The site on this alphaproteobacterial ferredoxin is rich in acidic side chains, set among exposed backbone groups and a few hydrophobic residues. A binder has to cover the nonpolar patches while giving the charged and polar groups partners to replace the water they lose. The binder here is an antibody Fv.

Target sequence: MIEPFRRHIFVCTNKRDGRPACEDHGAKDALARMKEAVNALPPAEREGVRVSAAGCLGRCAQGPVAVAYPAGEWISYESAEELTRFAMDAIKPD

Starting antibody: VH: QITLKESGPTLVKPTQTLTLTCSFSGFSLDTPGMRVGWIRQPPGKALEWLALIFWYDDKSHTTSLKTRLTISKDTSKNQVVLTMTNMDPVDTATYYCARLDSNFQQLKRGLDIWGQGTTVTVSS VL: ELVLTQPPSVSAAPGQKVTISCSGSSSDFEGLYISWYQQLPGTAPKLLIYDDDERPSGIPDRFSGSKSGTSATLGITGLQTGDEADYYCGTRDKPRRSFVFGGGTELTVL

Co-folded model of the target and the binder:
Amino acid sequence: MIEPFRRHIFVCTNKRDGRPACEDHGAKDALARMKEAVNALPPAEREGVRVSAAGCLGRCAQGPVAVAYPAGEWISYESAEELTRFAMDAIKPD
Amino acid sequence: QITLKESGPTLVKPTQTLTLTCSFSGFSLDTPGMRVGWIRQPPGKALEWLALIFWYDDKSHTTSLKTRLTISKDTSKNQVVLTMTNMDPVDTATYYCARLDSNFQQLKRGLDIWGQGTTVTVSS
Amino acid sequence: ELVLTQPPSVSAAPGQKVTISCSGSSSDFEGLYISWYQQLPGTAPKLLIYDDDERPSGIPDRFSGSKSGTSATLGITGLQTGDEADYYCGTRDKPRRSFVFGGGTELTVL
Repeated sequence: MIEPFRRHIFVCTNKRDGRPACEDHGAKDALARMKEAVNALPPAEREGVRVSAAGCLGRCAQGPVAVAYPAGEWISYESAEELTRFAMDAIKPD
Repeated sequence: QITLKESGPTLVKPTQTLTLTCSFSGFSLDTPGMRVGWIRQPPGKALEWLALIFWYDDKSHTTSLKTRLTISKDTSKNQVVLTMTNMDPVDTATYYCARLDSNFQQLKRGLDIWGQGTTVTVSS
Repeated sequence: ELVLTQPPSVSAAPGQKVTISCSGSSSDFEGLYISWYQQLPGTAPKLLIYDDDERPSGIPDRFSGSKSGTSATLGITGLQTGDEADYYCGTRDKPRRSFVFGGGTELTVL
């Protein structure tokens, strides 16, 4: 039985030939730094939280992008710091 | 309907401190990806970006004016405040606030909504 | 520091096409997201184009944007006298955490 995550954050790391995509804007580095910050949270705050690298999320032209579920909230972030703050905001209890 | 409006004095004397308020409606600056900026335009001259405040209360300022500018927000009042110290006649300009949005489903990267501007004259 | 360079002025007759260029000083120009702004006389700027080539709702399709190499271009077809304005390109300069405008281009419709 697979239990749903309380929060699931997808960070696009897609790469496309001949066109800019999320990887071309440093998404892999931003993801790594954001994961580090999430993993440093107390276990109670991390419970049910998943952070995933994703391929195409359908918005590569607006990259770098991330989305948080279940809220379905999107961001086009400009730095690892902004992505990390998005993740922290998304993780907050209801 | 999303709106922004600048308010503050229209005439200041040299050396005085200018305080401008951007009052907005139709969005929250606490929404992830939201930013509000200030831009000025001296008469007959190009647009010049001044400062930006982020939804997570981070800030940036144009390098040439960094020591003279302060930007802050009050999200409970839907306001952003710009303070500029030691005003000089060369600071005579129209001052605009504008929204820079990177969160909504459209994911726009531009100053998509502007106030109508307020003209500030610096004269003795 | 990123600098965006535009021609100071362009002109064309009603019904014609005009293009306005915006060139960048940074080697990373291709990775930037260029926006374009129209400023009619005595008014605030208005967003015409975002993300290089996207139009906000309400902007007619005779306004177009493109980007290639170190240059971006605003195109206006079916030129009207009401298009007479100043046009600015702009982008985020992420390393300096700033926003940069070009110097502006005055469009005259003759």

All structures and effects on binding below are computed predictions, plausible perhaps, but never measured. Numbering is sequential along each chain, not by an antibody scheme. Antibody residues are marked heavy or light, and all others belong to the target. Each round is compared with the parent sequence, the best design up to that point.

## Round 1: heavy 31 and 33

Heavy T31V and G33K make predicted binding far weaker, and the parent sequence stays. In CDR-H1, heavy Thr31 grazes target Glu73, while heavy Gly33 lies just against Ile75 and Glu82. The variant cannot be placed reliably. Lysine suits an acidic surface in charge, but there may be no room for it where glycine sits.

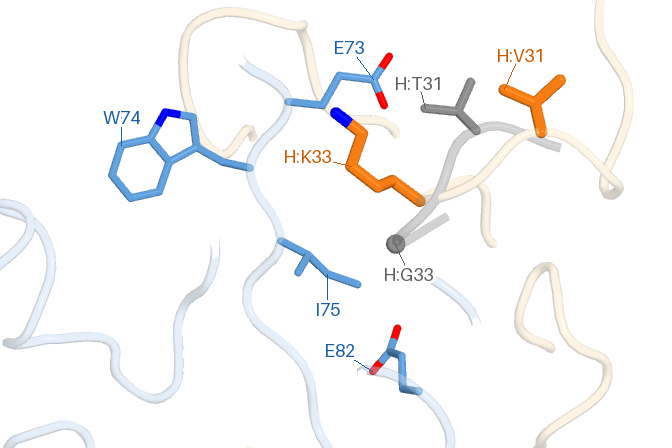
Heavy G33K and T31V near target Glu73, Trp74, Ile75 and Glu82, with old side chains in gray, new ones in orange and target residues in blue. Here and below, any dashes link polar atoms that lie close in one sampled model; the text counts only contacts that most of the models share.

## Round 2: heavy 102 and light 51

Pairing heavy S102T with light D51E leaves predicted binding about the same, so neither is kept. Heavy Ser102, in CDR-H3, packs against target Ser76 and hydrogen-bonds to its backbone, whereas threonine hardly reaches it. Light 51 only brushes Gln62 with either acid, and heavy Arg109 stops packing against Gln62. The contacts do not explain why these losses cost so little.

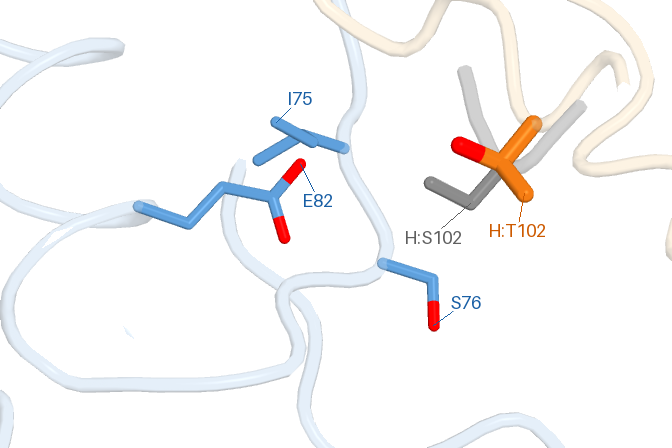
Heavy S102T beside target Ile75, Ser76 and Glu82.

## Round 3: heavy 56

Heavy Y56D brings a large predicted loss and is dropped. The CDR-H2 tyrosine lies against target Glu81, Glu82 and Arg85, on a helix. No dependable pose emerges with aspartate, which probably both removes a broad packing surface and brings negative charge toward the glutamates.

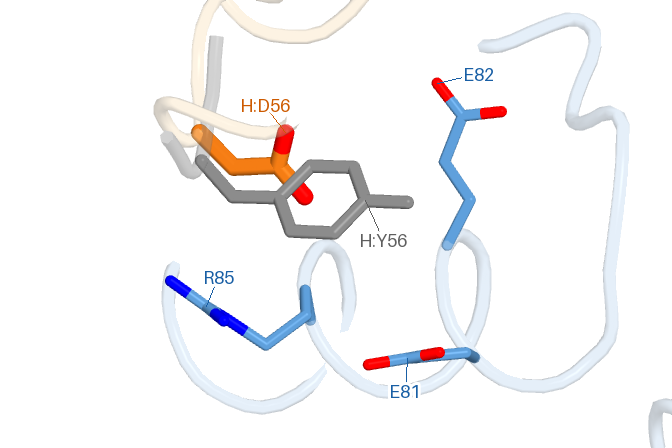
Heavy Y56D at target Glu81, Glu82 and Arg85.

## Round 4: heavy 35

With heavy R35W, predicted binding is far weaker, and the substitution is discarded. Heavy Arg35 in CDR-H1 forms salt bridges with target Glu78 and Glu82. The variant's placement is uncertain, but a bulky neutral ring cannot replace that charge pairing, which is a likely cause.

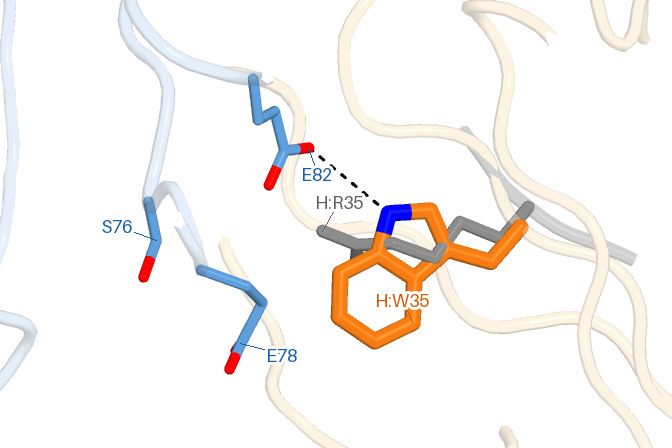
Heavy R35W near target Ser76, Glu78 and Glu82.

## Round 5: heavy 107

Heavy L107H makes no appreciable difference to predicted binding and is not retained. The CDR-H3 leucine touches target Arg59, Gln62, Trp74 and Ile75, while histidine keeps only Gln62. The wider reach of leucine therefore seems dispensable.

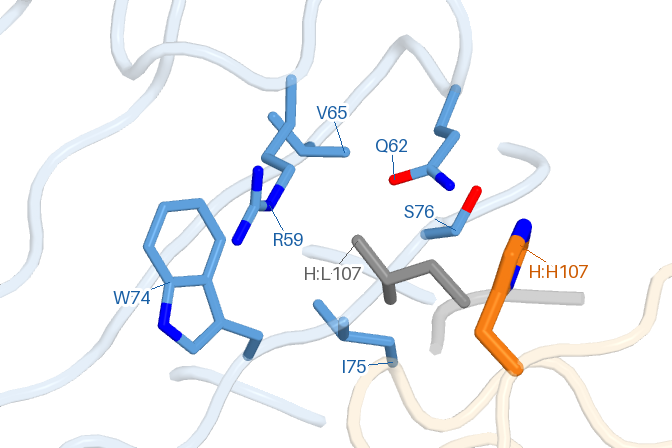
Heavy L107H among target Arg59, Gln62, Trp74 and Ile75.

## Round 6: heavy 31

Predicted binding holds level with heavy T31N, and the parent sequence stands. Asparagine gives up threonine's glancing contact with target Glu73. Elsewhere, heavy Ser102 stops packing against Ser76, and heavy Arg109 loses its hydrogen bond to the Gly63 backbone. None of these contacts appears decisive here.

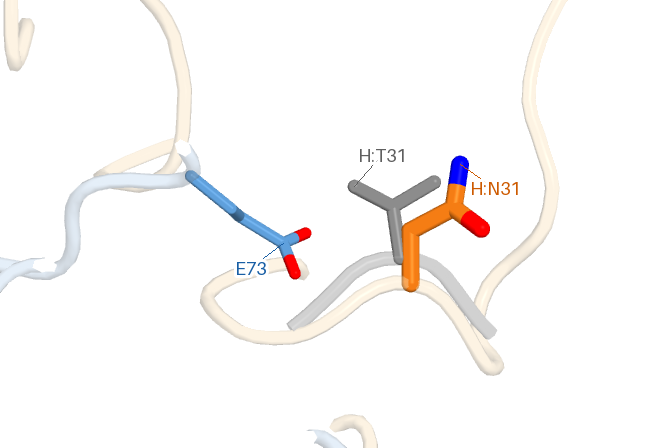
Heavy T31N next to target Glu73.

## Round 7: heavy 35 and 103

Heavy R35Y with N103Y gives a predicted loss, and both are set aside. In the parent sequence, heavy Asn103 hydrogen-bonds to target Glu73 and the Trp74 backbone, while heavy Arg35 pairs with glutamates. The variant has no trustworthy pose. Losing the positive charge would fit round 4, but either tyrosine could contribute.

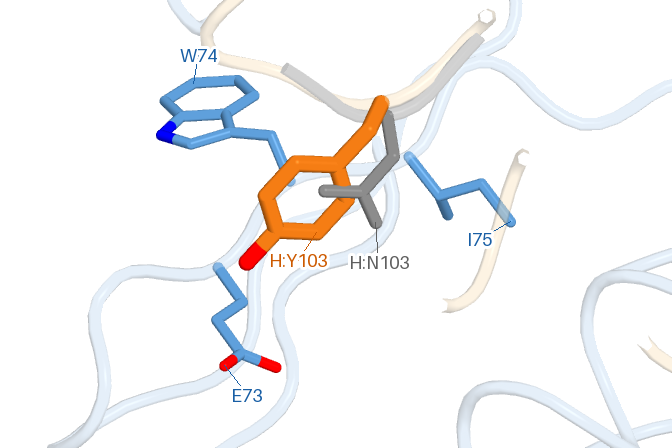
Heavy N103Y along target Glu73, Trp74 and Ile75.

## Round 8: heavy 35, 54 and 58

The combination of heavy R35Y, F54M and D58N is predicted to bind far more weakly and is not kept. Heavy Phe54 skims target Glu78 and Glu82, and heavy Asp58 sits near the like-charged Glu81. Asparagine should ease that repulsion, yet the variant finds no clear pose. The missing heavy Arg35 is again a suspect, though it is not isolated.

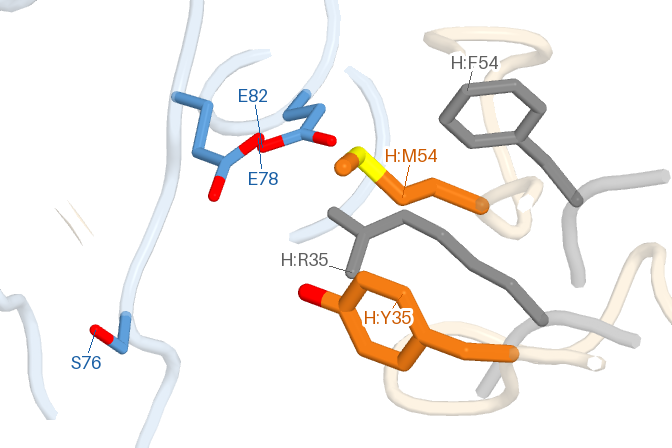
Heavy R35Y and F54M facing target Ser76, Glu78 and Glu82.

## Round 9: heavy 104, 107 and 109

Heavy F104G, L107I and R109H make predicted binding stronger, and all three enter the parent sequence. Heavy Phe104 has no lasting target contact, but glycine uses its backbone to hydrogen-bond with Arg59 and the Trp74 backbone. Its flexibility may let CDR-H3 settle against the target strand.

At heavy 107, isoleucine gives up packing with Arg59, Trp74 and Ile75, lies against Gln62 and Ser76, and bonds to Gln62 through its backbone. At heavy 109, histidine loses arginine's bonds to the Gln62 and Gly63 backbone, keeps the Gln62 packing and Ser76 hydrogen bond, and also rests against Ser76. Heavy Phe54 now packs against Glu78. No single substitution can take the credit.

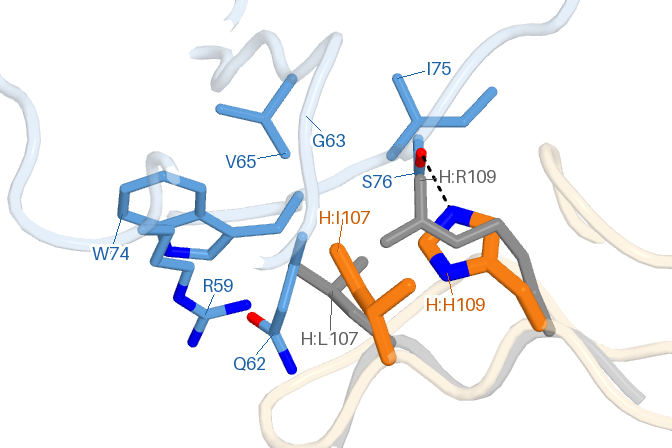
Heavy L107I and R109H near target Arg59, Gln62, Gly63 and Ser76.

## Round 10: heavy 32

A large predicted loss follows heavy P32L, so proline stays. Heavy Pro32 fits against target Glu73, Phe86 and Asp89 in the starting complex, and the leucine variant cannot be positioned with confidence. The compact proline ring may both suit this patch and hold CDR-H1 in shape.

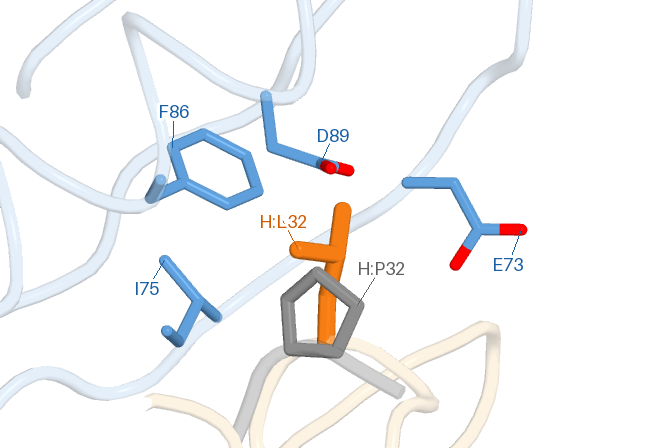
Heavy P32L against target Glu73, Ile75, Phe86 and Asp89.

## Round 11: heavy 33, light 30 and 51

Heavy G33Y, light E30Y and light D51A together leave predicted binding far weaker and are dropped. The original residues make only faint contacts: heavy Gly33 with target Ile75 and Glu82, light Glu30 with Pro20, and light Asp51 with Gln62. The new pose is unresolved. As in round 1, a large side chain replaces heavy Gly33, which suggests crowding without proving it.

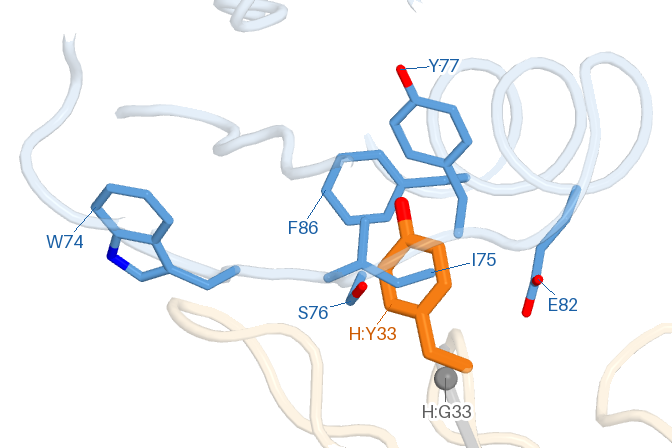
Heavy G33Y, with the variant overlaid on the parent's pose, near target Ile75, Ser76, Glu82 and Phe86.

## Round 12: light 31

Light G31L yields a predicted gain and is carried forward. Glycine in CDR-L1 scarcely reaches target Pro20 and His25, whereas leucine packs against both, probably filling open space beside their rings. The gain comes even though Glu78 loses its salt bridge with heavy Arg35 and its packing with heavy Phe54, and heavy Gly104 no longer bonds to Arg59.

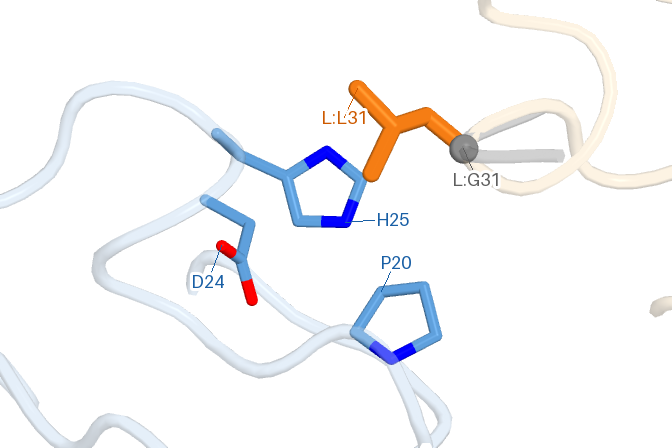
Light G31L beside target Pro20, Asp24 and His25.

## Round 13: heavy 56

Heavy Y56F leaves predicted binding essentially unchanged, and the parent sequence stays. Phenylalanine covers target Glu81, Glu82 and Arg85 as tyrosine does, while heavy Phe54 takes over from heavy Arg35 in packing against Glu78. Taken with round 3, this suggests that the ring matters and the hydroxyl does not.

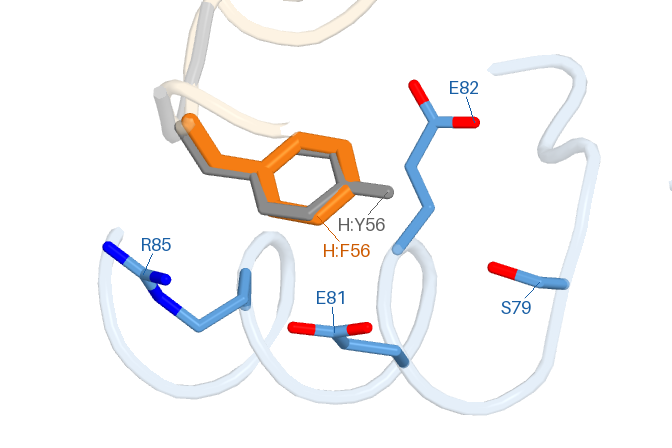
Heavy Y56F near target Ser79, Glu81, Glu82 and Arg85.

## Round 14: heavy 31 and light 51

Predicted binding is far weaker with heavy T31D and light D51E, and neither is adopted. Heavy Asp31 loses threonine's slight touch on target Glu73, while light Glu51 packs more closely against Gln62. Heavy Arg35 regains its Glu78 salt bridge, and heavy Ile107 and His109 gain hydrogen bonds with Gln62, although the histidine stops packing there.

These contacts do not account for so large a loss. Since heavy T31N and the earlier pair containing light D51E are tolerated, repulsion between heavy Asp31 and the acidic surface around Glu73 is one possibility.

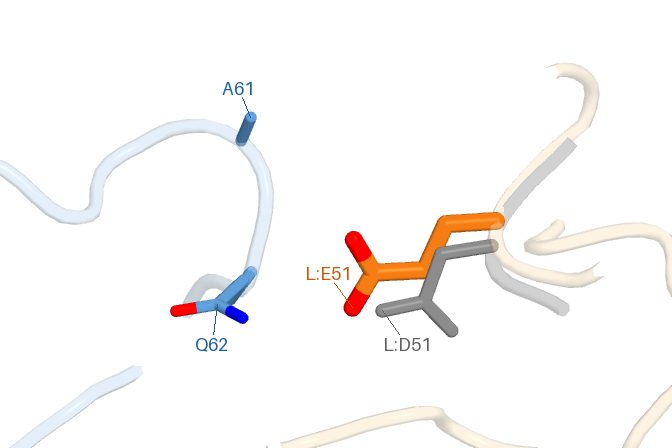
Light D51E beside target Ala61 and Gln62.

## Round 15: heavy 56 and 102

Heavy Y56F and S102N strengthen predicted binding, and both join the parent sequence. Heavy Phe56 keeps the helix contacts, and packing against target Glu78 again passes from heavy Arg35 to heavy Phe54. Heavy Asn102 retains serine's packing and backbone pairing with Ser76 and adds a hydrogen bond to that backbone, one that serine makes at the start but lacks in this parent. Because heavy Y56F alone is neutral on the same parent, the gain probably comes from asparagine, at least in this pairing.

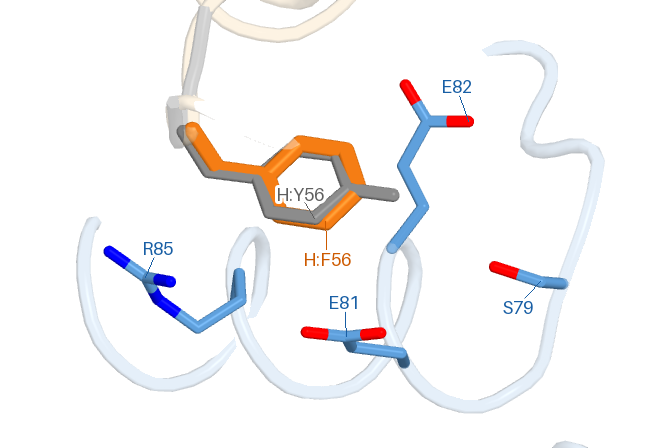
Heavy Y56F with target Ser79, Glu81, Glu82 and Arg85.

## Round 16: heavy 56 and 103, light 33

Heavy F56Q, heavy N103I and light Y33S produce a predicted loss and are not kept. Heavy Gln56 loses the ring's contacts with the helix. Heavy Ile103 trades hydrogen bonds to target Glu73 and Trp74 for packing against Glu73, Ile75 and Phe86. Light Ser33 keeps none of tyrosine's contacts with His25 and the Ala61 to Gly63 loop.

The antibody also shifts. Heavy Pro32 moves from Glu73 to Glu82 and Arg85, the heavy Gly33 backbone bonds to Glu82, and heavy Trp55 loses its Glu82 hydrogen bond and Phe86 packing. The new contacts apparently fail to repay those lost.

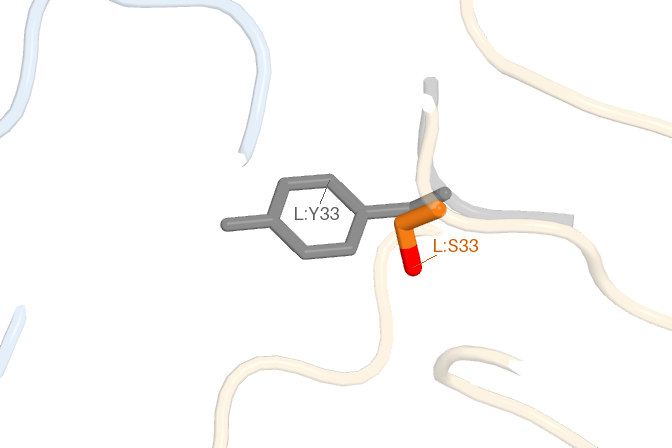
Light Y33S, with the old binder overlaid on the new pose and no target residue near enough to draw.

## Round 17: light 33 and 92

Light Y33F with R92I causes a large predicted loss, leaving the parent sequence in place. Light Phe33 preserves tyrosine's packing but lacks the hydroxyl for bonding to the backbone of target Ala61 and Gly63. In CDR-L3, light Ile92 touches Glu78 but cannot replace arginine's salt bridge.

Heavy Arg35 replaces heavy Phe54 against Glu78, and hydrogen bonds form from heavy Gly104 to Arg59 and from light Lys94 to His25. The lost polar contacts probably outweigh these, although the two substitutions cannot be separated.

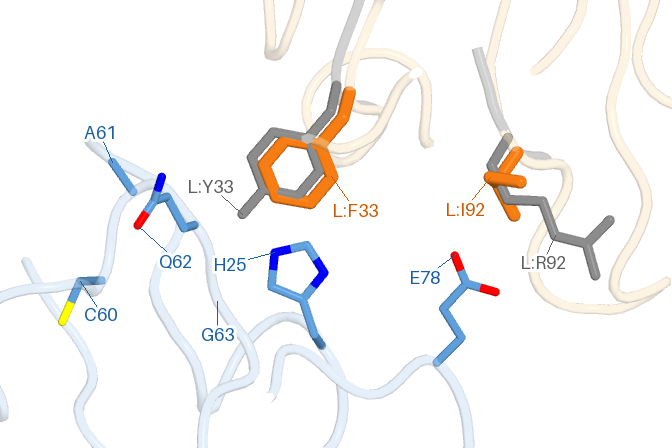
Light Y33F and R92I with target His25, Ala61, Gln62, Gly63 and Glu78.

## The resulting design

The best design comes from round 15, with predicted binding far stronger than at the start. It carries heavy Y56F, S102N, F104G, L107I and R109H, plus light G31L.

Final antibody: VH: QITLKESGPTLVKPTQTLTLTCSFSGFSLDTPGMRVGWIRQPPGKALEWLALIFWFDDKSHTTSLKTRLTISKDTSKNQVVLTMTNMDPVDTATYYCARLDNNGQQIKHGLDIWGQGTTVTVSS VL: ELVLTQPPSVSAAPGQKVTISCSGSSSDFELLYISWYQQLPGTAPKLLIYDDDERPSGIPDRFSGSKSGTSATLGITGLQTGDEADYYCGTRDKPRRSFVFGGGTELTVL

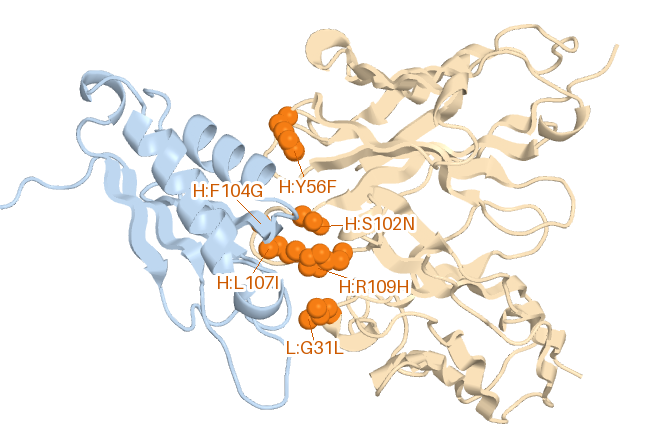
The whole final complex, with the target in pale blue, the antibody in pale orange and side chains that differ from the start as orange spheres.

## What the target wants

At the acidic patch, the predictions favor positive partners: heavy Arg35 for target Glu82, and light Arg92 for Glu78, with light Lys94 alongside. The helix bearing Glu81 to Phe86 takes aromatic cover from heavy Trp55 and either phenylalanine or tyrosine at heavy 56, with compact heavy Pro32 against Glu73 and Phe86.

Along the target strand from Glu73 to Ser76, they favor hydrogen bonding by heavy Asn102, Asn103 and Gly104, the glycine being supported only together with heavy Ile107 and His109. On the light chain, they favor hydrophobic light Leu31 against Pro20 and His25, and light Tyr33, which both covers the Ala61 to Gly63 loop and bonds to its backbone.

Single substitutions argue against leucine at heavy 32, tryptophan at heavy 35 and aspartate at heavy 56. With less certainty, because the changes come in groups, the predictions also disfavor bulk at heavy 33, negative charge at heavy 31, tyrosine at heavy 35, and removing the polar contacts of heavy 103, light 33 and light 92.